# Nanobody substitutions against a bacterial cupin domain protein

A lysine on one strand of the target, a bacterial cupin domain-containing protein, is the most distinctive residue of this site: it meets the starting nanobody through both hydrogen bonds and a salt bridge. All structures and outcomes described here are computed rather than measured.

Target sequence: MSFENKYEVTSFNADINEFKVQAIFNDSYSKEIQILMPKGSMMQEHSAPAPIIVQVLKGEIDFIIDNKANNLKEFDCIRVKANIAHSLIAKDNSIIRLSLFKNDTFSRVCSVKIKQ

Starting nanobody: QVQLVESGGGLVQAGGSLRLACIASGRTESIDTTAWFRQAPGKEREFVAAITGLIEGLYYGESVKGRFTISRDNAKNTVYLQMNRLKPEDTAVYFCAASEEYVVNVSNPEGYKFWGQGTQVTVSS

Computed backbone of the complex, before any changes:
Amino acid sequence: MSFENKYEVTSFNADINEFKVQAIFNDSYSKEIQILMPKGSMMQEHSAPAPIIVQVLKGEIDFIIDNKANNLKEFDCIRVKANIAHSLIAKDNSIIRLSLFKNDTFSRVCSVKIKQ
Amino acid sequence: QVQLVESGGGLVQAGGSLRLACIASGRTESIDTTAWFRQAPGKEREFVAAITGLIEGLYYGESVKGRFTISRDNAKNTVYLQMNRLKPEDTAVYFCAASEEYVVNVSNPEGYKFWGQGTQVTVSS
């Protein structure tokens, strides 16, 4: 779905009461997602078929790749290539911004074939 | 209001491949998370793989990582499980499951409201 207005203003600030995942922007170019992680919560290991950027807007997480923890605090971010497995553990109540980039249809459609 | 139908099961020799399909009908736009589970005779149900809509996450059970690939074709309302380098241990009934909400623990069957009837996969040695 195309972005029809000249601009949109919104906020990634929210109360952290429970684990929650919510799309903030979702258009033909990108998806921007808010993830609320109460202290001690985790996202089990997974990968995305497209490159991502993960930024800590509040709090602190361990971002784990290949059993190596990358501790990310407020304002820190990590850029991850497509298909790289990762997990997250919240060290404190955290607000996470996840950016997914959509304008690589060949890569997403052919990702399994590329690895063959 | 969502129905799931599995297809693609069958008999295959060890080292072979099969592709399972989970075809959704009804209110398919409401589905966020689709998963595959399997159950072998005398064993508990085991998580195989999941694909989520919101974060577009791909999840795999430890016993299938590197051999199985989950994917989605939204135009066909179908989630696929490509199973390569099959082993006799992969012999099971494979079930498709779906949730309208993001599933935090994708490995927990209780997170899924809708279930298919299952398709048999048999891997001979």

Numbering is sequential along each chain, not by an antibody scheme. The lysine, target K31, bonds to the backbone of binder G53 and L54 and pairs with binder E56. The same binder loop, CDR2, sets I55 against target I33, H46 and L98, while CDR3 reaches target F19, V21 and Q44.

## 1. L54I and V104Q

With L54I and V104Q, predicted binding moves upward from the starting design. In CDR2, I54 keeps the contact with target V21 and the backbone bond to K31, and adds packing against Q22 and I33. In CDR3, Q104 still rests on target F19 and gains a hydrogen bond to the M42 backbone, which a valine side chain cannot make. Binder I55 trades target I33 for V21, and binder V106 stops packing against target Q44. Either substitution could explain the gain, and this mutant becomes the current lead.

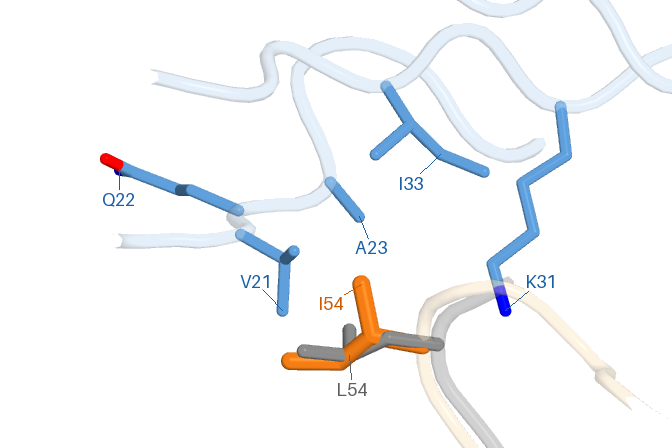
L54I beside target V21, Q22, K31 and I33, with the old side chain gray, the new one orange and target residues blue. Only one of the repeated predictions is pictured each time, with dashes for its possible hydrogen bonds; some don't hold up in repeat predictions, and the text doesn't count them.

## 2. I55M and E56N

For the I55M and E56N mutant, the computed result is a loss of binding relative to the current lead. The longer M55 reaches target I33, I35 and M43 but leaves H46. Neutral N56 lies against target P49, giving up the K31 salt bridge and the L100 contact. The lost charge pair may outweigh the added nonpolar packing, though the two substitutions are not tested separately. Neither is kept.

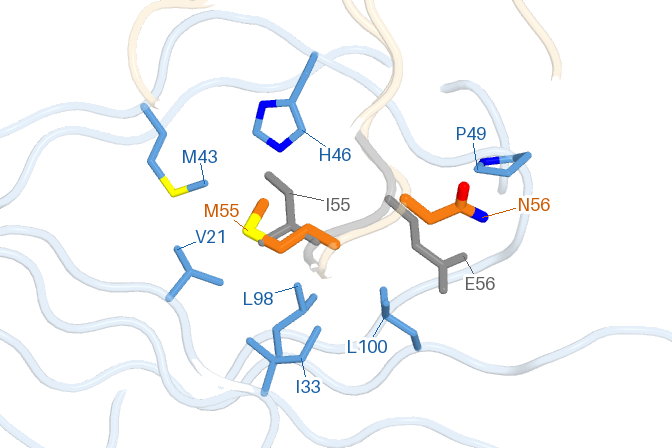
I55M and E56N among target V21, I33, M43, H46, P49, L98 and L100.

## 3. I55N and Y102L

Introduced into the current lead, I55N and Y102L produce a large predicted loss in binding. The mutant cannot be placed reliably, so its contacts are unknown. Asparagine puts a polar amide where I55 meets target V21, H46 and L98, and leucine removes the CDR3 ring that covers target F19 and V21. Either could weaken hydrophobic packing, and both are dropped.

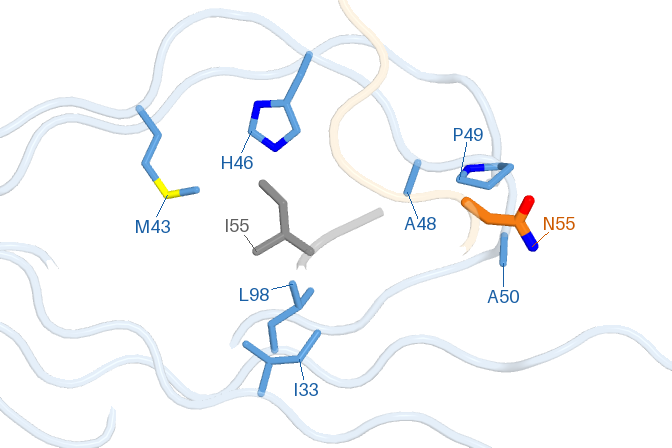
I55N laid onto the earlier design's pose, near target I33, M43, H46 and L98.

## 4. G53K

According to the prediction, G53K likely enhances binding. The contacts do not explain why: glycine and lysine make the same backbone hydrogen bond to target K31, and the new side chain finds no steady partner. Replacing a flexible glycine may help CDR2 hold its shape. K53 joins the current lead.

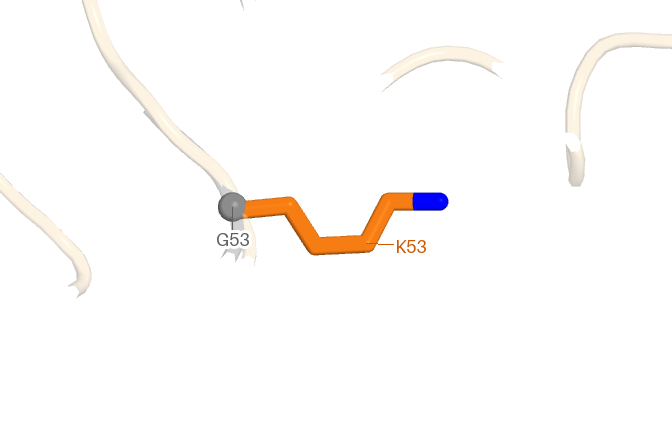
G53K, with no target residue close enough to be drawn.

## 5. L58E and Y59D

The L58E and Y59D mutant is expected to bind far less avidly than the current lead. In the lead, L58 pairs backbone to backbone with target S47 and touches P49, while Y59 lies along target Q44, E45 and H46. No dependable pose emerges for the mutant. Trading these packing side chains for carboxylates near the acidic target E45 plausibly costs surface and adds repulsion. The pair is discarded.

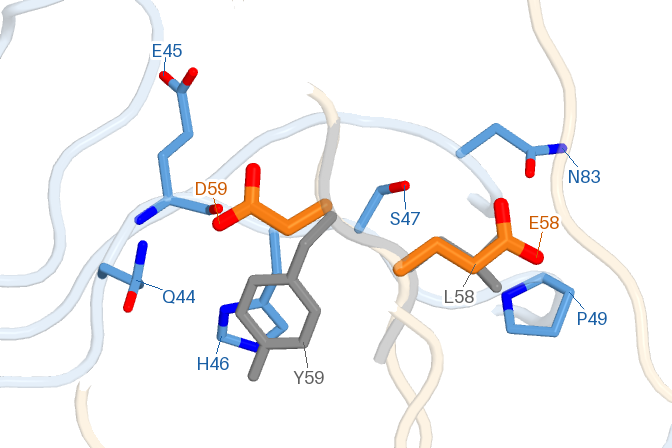
L58E and Y59D overlaid on the earlier pose, beside target Q44, E45, H46, S47 and P49.

## 6. T52S, K53G, V103A and Y112F

As modelled, the mutant with T52S, K53G, V103A and Y112F probably binds about as strongly as the current lead. Binder positions 52, 103 and 112 have no steady target contact before or after, and G53 keeps the backbone bond to target K31. Binder I54 picks up target A23, while I55 and L58 lose target V21 and P49, respectively. Restoring glycine carries no evident cost here, so the benefit of K53 may depend on context or be offset by the other substitutions. The lead is unchanged.

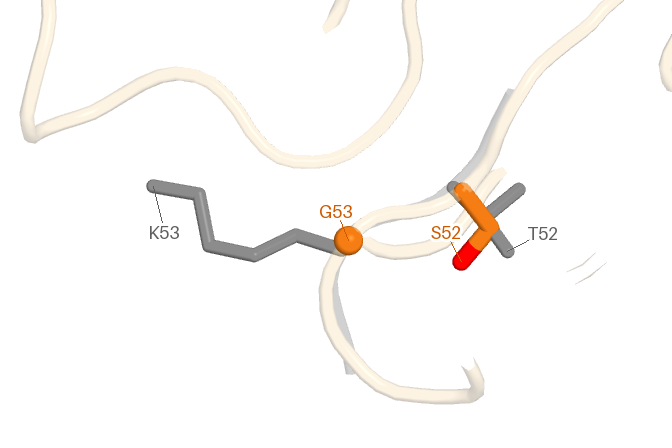
K53G and T52S, with no target residue near enough to show.

## 7. G57L

With G57L, predicted binding moves sharply downward. Binder G57 only grazes target H46 and S47, whereas leucine presses against H46 and A48. Meanwhile, binder I55 loses target H46 and L98 and shifts to I33. The bulky side chain seems to unseat this part of CDR2, and a hydrogen bond gained between binder S107 and target Q44 does not compensate. Glycine stays.

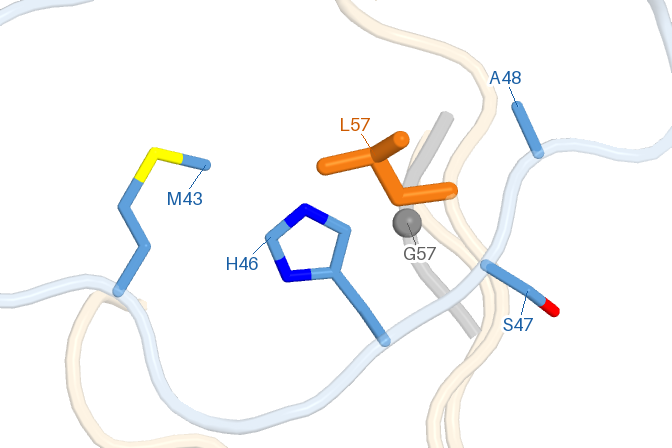
G57L next to target M43, H46, S47 and A48.

## 8. Y59R

For Y59R, the computed result is a large loss of binding relative to the current lead, with no trustworthy pose. This single substitution isolates the tyrosine that lies across target Q44, E45 and H46. Arginine might look like a good partner for E45, but the outcome suggests that this loop prefers a flat aromatic ring to a flexible, charged chain. Y59 is retained.

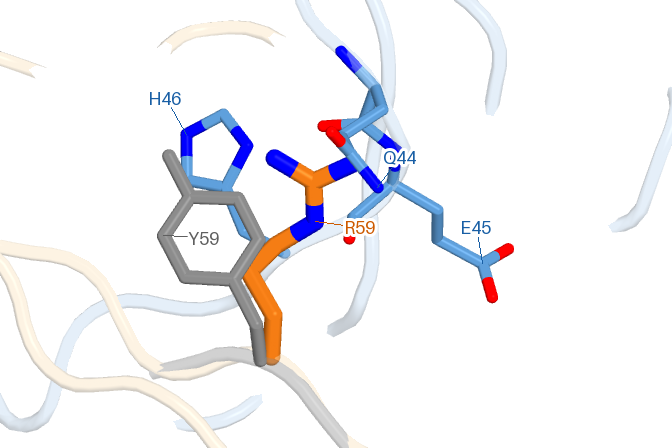
Y59R laid onto the earlier pose, beside target Q44, E45 and H46.

## 9. L58F and Q104P

Introduced into the current lead, L58F and Q104P produce no net change in predicted binding. F58 preserves both the backbone bond to target S47 and the packing against P49. P104 stays on target F19, and a backbone bond with Q44 replaces the bond to M42. Binder I55 moves from target H46 to I35 and M43, and binder Y102 also reaches M43. Both positions appear to allow some variety when their packing survives, but neither substitution is adopted.

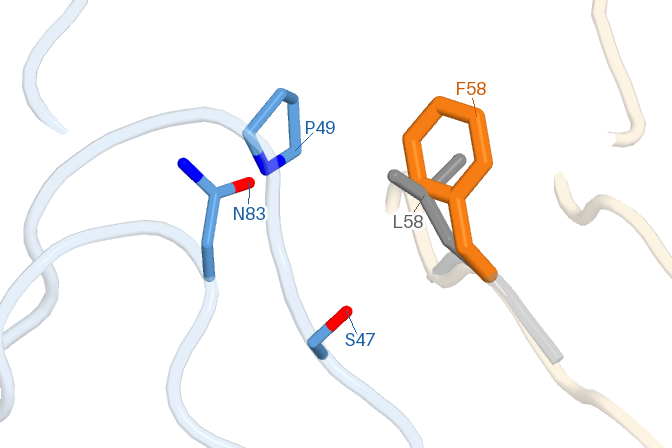
L58F with target S47, P49 and N83.

## 10. I54K

The prediction is that I54K greatly diminishes binding, and the mutant finds no convincing placement. Isoleucine packs against target V21, Q22 and I33 while its backbone bonds to K31. Lysine would bring a positive charge onto this largely nonpolar patch and close to the target's own lysine, which may explain the loss. The current lead keeps I54.

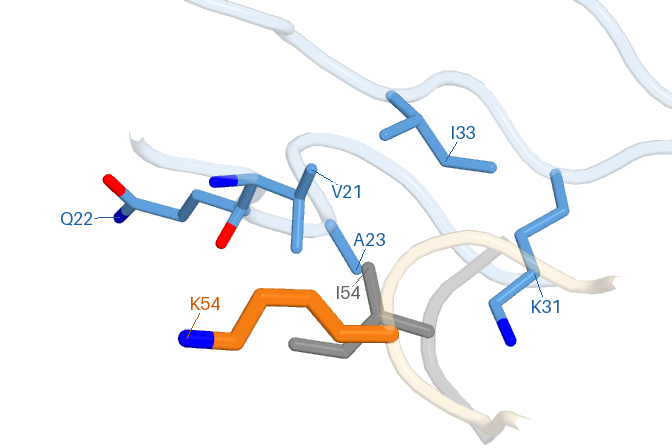
I54K superimposed on the earlier pose, near target V21, Q22, A23, K31 and I33.

## 11. E56D, S99A, Y102F and S107E

The mutant with E56D, S99A, Y102F and S107E is expected to bind about as well as the current lead. The shorter D56 still pairs with target K31 and touches L100. F102 covers target F19 and V21 as tyrosine does, suggesting that the hydroxyl is dispensable. Binder position 99 has no steady contact either way, E107 only brushes target Q44, and binder I55 loses target V21. This set is not carried forward.

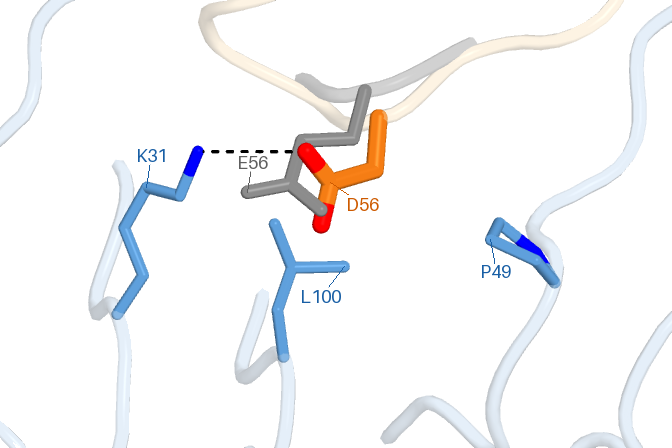
E56D with target K31, P49 and L100.

## 12. Y59H

As modelled, the Y59H mutant probably binds less strongly than the current lead. Histidine stays against target H46 and hydrogen-bonds to the E45 backbone, but lacks tyrosine's packing on Q44 and E45. Binder I55 slides from target H46 to I35 and M43, and binder L58 adds packing on target S47. The loss is milder than with arginine, consistent with a smaller ring doing part of tyrosine's job. Y59 stays.

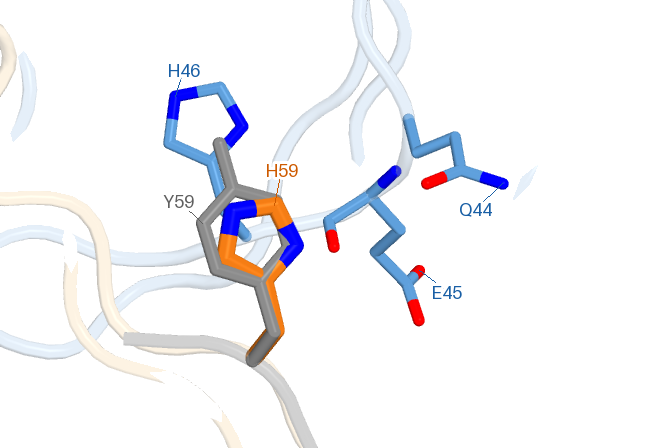
Y59H against target Q44, E45 and H46.

## 13. I55L, G57Q, L58T and Q104I

With I55L, G57Q, L58T and Q104I, predicted binding falls steeply, and the complex cannot be modelled with confidence. Q57 may crowd target H46 and S47, echoing the result with leucine there. However, L55 also reshapes the side chain facing target L98, T58 offers less nonpolar surface to target P49, and I104 lacks an amide for bonding to target M42. No single cause can be assigned, and none of the substitutions is kept.

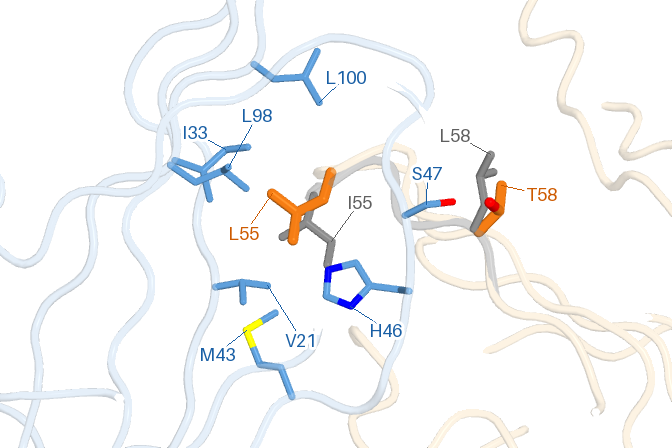
I55L and L58T laid onto the earlier pose, near target V21, I33, H46, S47 and L98.

## 14. T52A, E56D, Y102F and P109I

For T52A, E56D, Y102F and P109I together, the computed result is a gain in binding over the current lead. D56 keeps target K31 and L100, F102 keeps target F19 and V21, and binder I55 loses target V21. Positions 52 and 109 have no steady target contact before or after, so the contacts leave the gain unexplained. Since E56D and Y102F also occur in the neutral mutant 11, A52 or I109 may help indirectly through loop shape. All four enter the current lead.

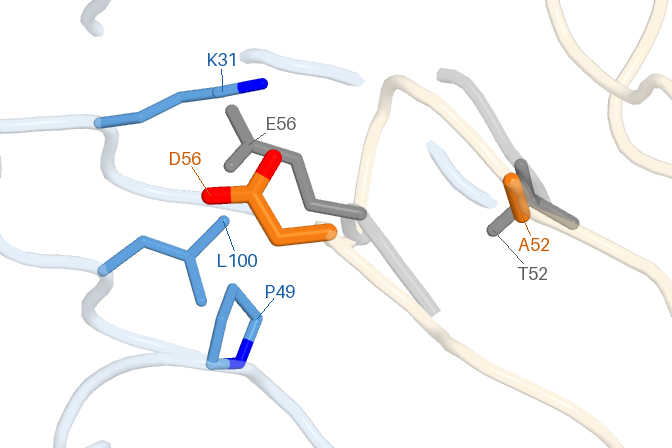
E56D and T52A, shown with target K31, P49 and L100.

## 15. S107E

Introduced into the current lead, S107E produces no net change in predicted binding. Serine and glutamate alike only skim target Q44. This CDR3 position seems peripheral enough to accept a charge without benefiting from it. S107 remains.

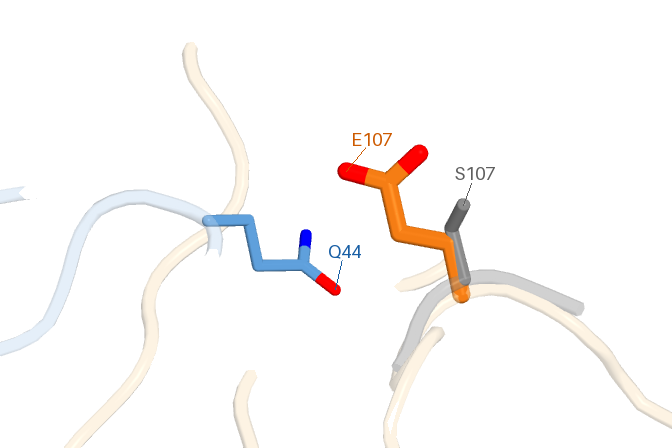
S107E beside target Q44.

## 16. G57A and S107E

According to the prediction, G57A with S107E likely has little effect on binding. A57 packs against target H46, but binder I55 loses that residue and binder Y59 loses target E45. E107 again makes only glancing contact with target Q44. Because S107E is neutral alone, position 57 appears to have room for a methyl group, though not for leucine. The current lead stands.

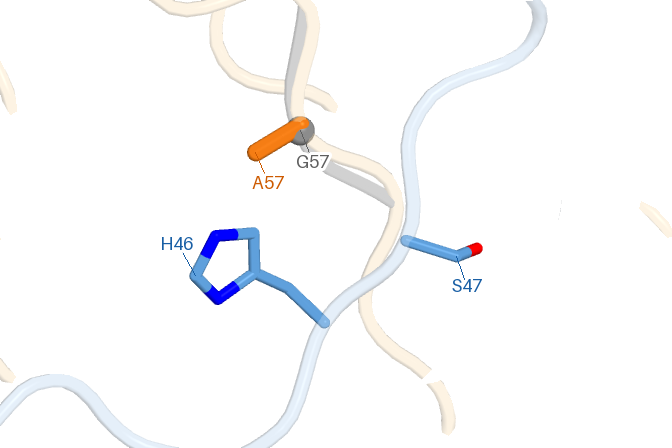
G57A beside target H46 and S47.

## 17. I54Q, L58S, Q104S and V106L

The mutant with I54Q, L58S, Q104S and V106L is expected to bind far less avidly than the current lead, and its pose is uncertain. Q54 puts a polar group where isoleucine meets target V21 and Q22, and S104 may be too short to reach target F19 and M42. Binder L58 and V106 bond through their backbones to target S47 and Q44, respectively, so substitutions there could act through loop geometry. The effects cannot be separated, and all are dropped.

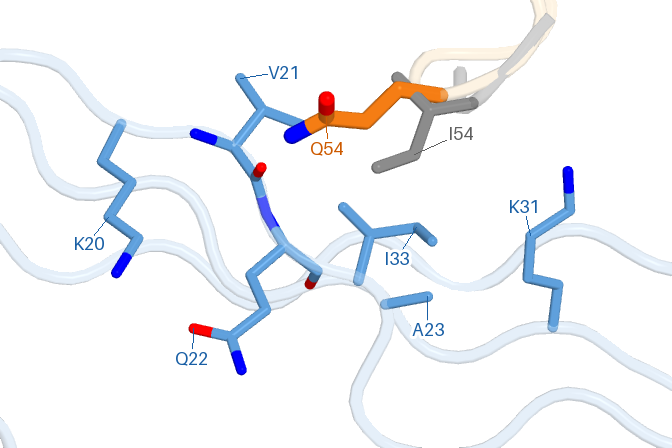
I54Q overlaid on the earlier pose, near target V21, Q22, K31 and I33.

## The final design and what the target favors

Mutant 14 is the best design overall and is predicted to bind far better than the start. It carries T52A, G53K, L54I, E56D, Y102F, V104Q and P109I, and its interface is modelled with confidence.

Final sequence: QVQLVESGGGLVQAGGSLRLACIASGRTESIDTTAWFRQAPGKEREFVAAIAKIIDGLYYGESVKGRFTISRDNAKNTVYLQMNRLKPEDTAVYFCAASEEFVQNVSNIEGYKFWGQGTQVTVSS

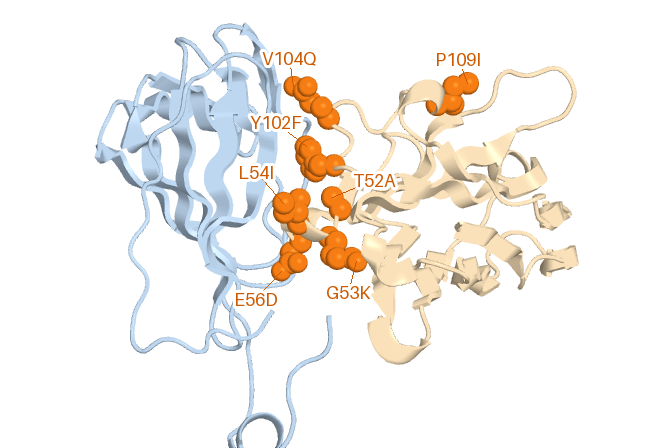
The whole final complex, with the target pale blue, the binder pale orange and side chains that differ from the start as orange spheres.

The predictions favor an interface carried mainly by CDR2. Isoleucine suits binder position 54, against target V21 and Q22, and position 55, against target H46 and L98. Either acid at 56 pairs with target K31. Position 57 does best small, as glycine or alanine, and 58 accepts leucine or phenylalanine while its backbone bonds to target S47. At 59, tyrosine spans target Q44 to H46 and outperforms the alternatives tried. Lysine at 53 helps when introduced alone, although its contact is through the backbone.

In CDR3, the favored arrangement has an aromatic ring at 102 over target F19 and V21, glutamine or possibly proline at 104 against F19, and a backbone bond from 106 to target Q44. Framework K65 adds a salt bridge with target E45, though no mutant tests it.

The clearest things to avoid are lysine at binder position 54, bulk at 57, and arginine or histidine at 59. Combined substitutions also argue, less directly, against polar side chains at 54, 55 and 58, an acid at 59, and removing the negative charge that faces target K31.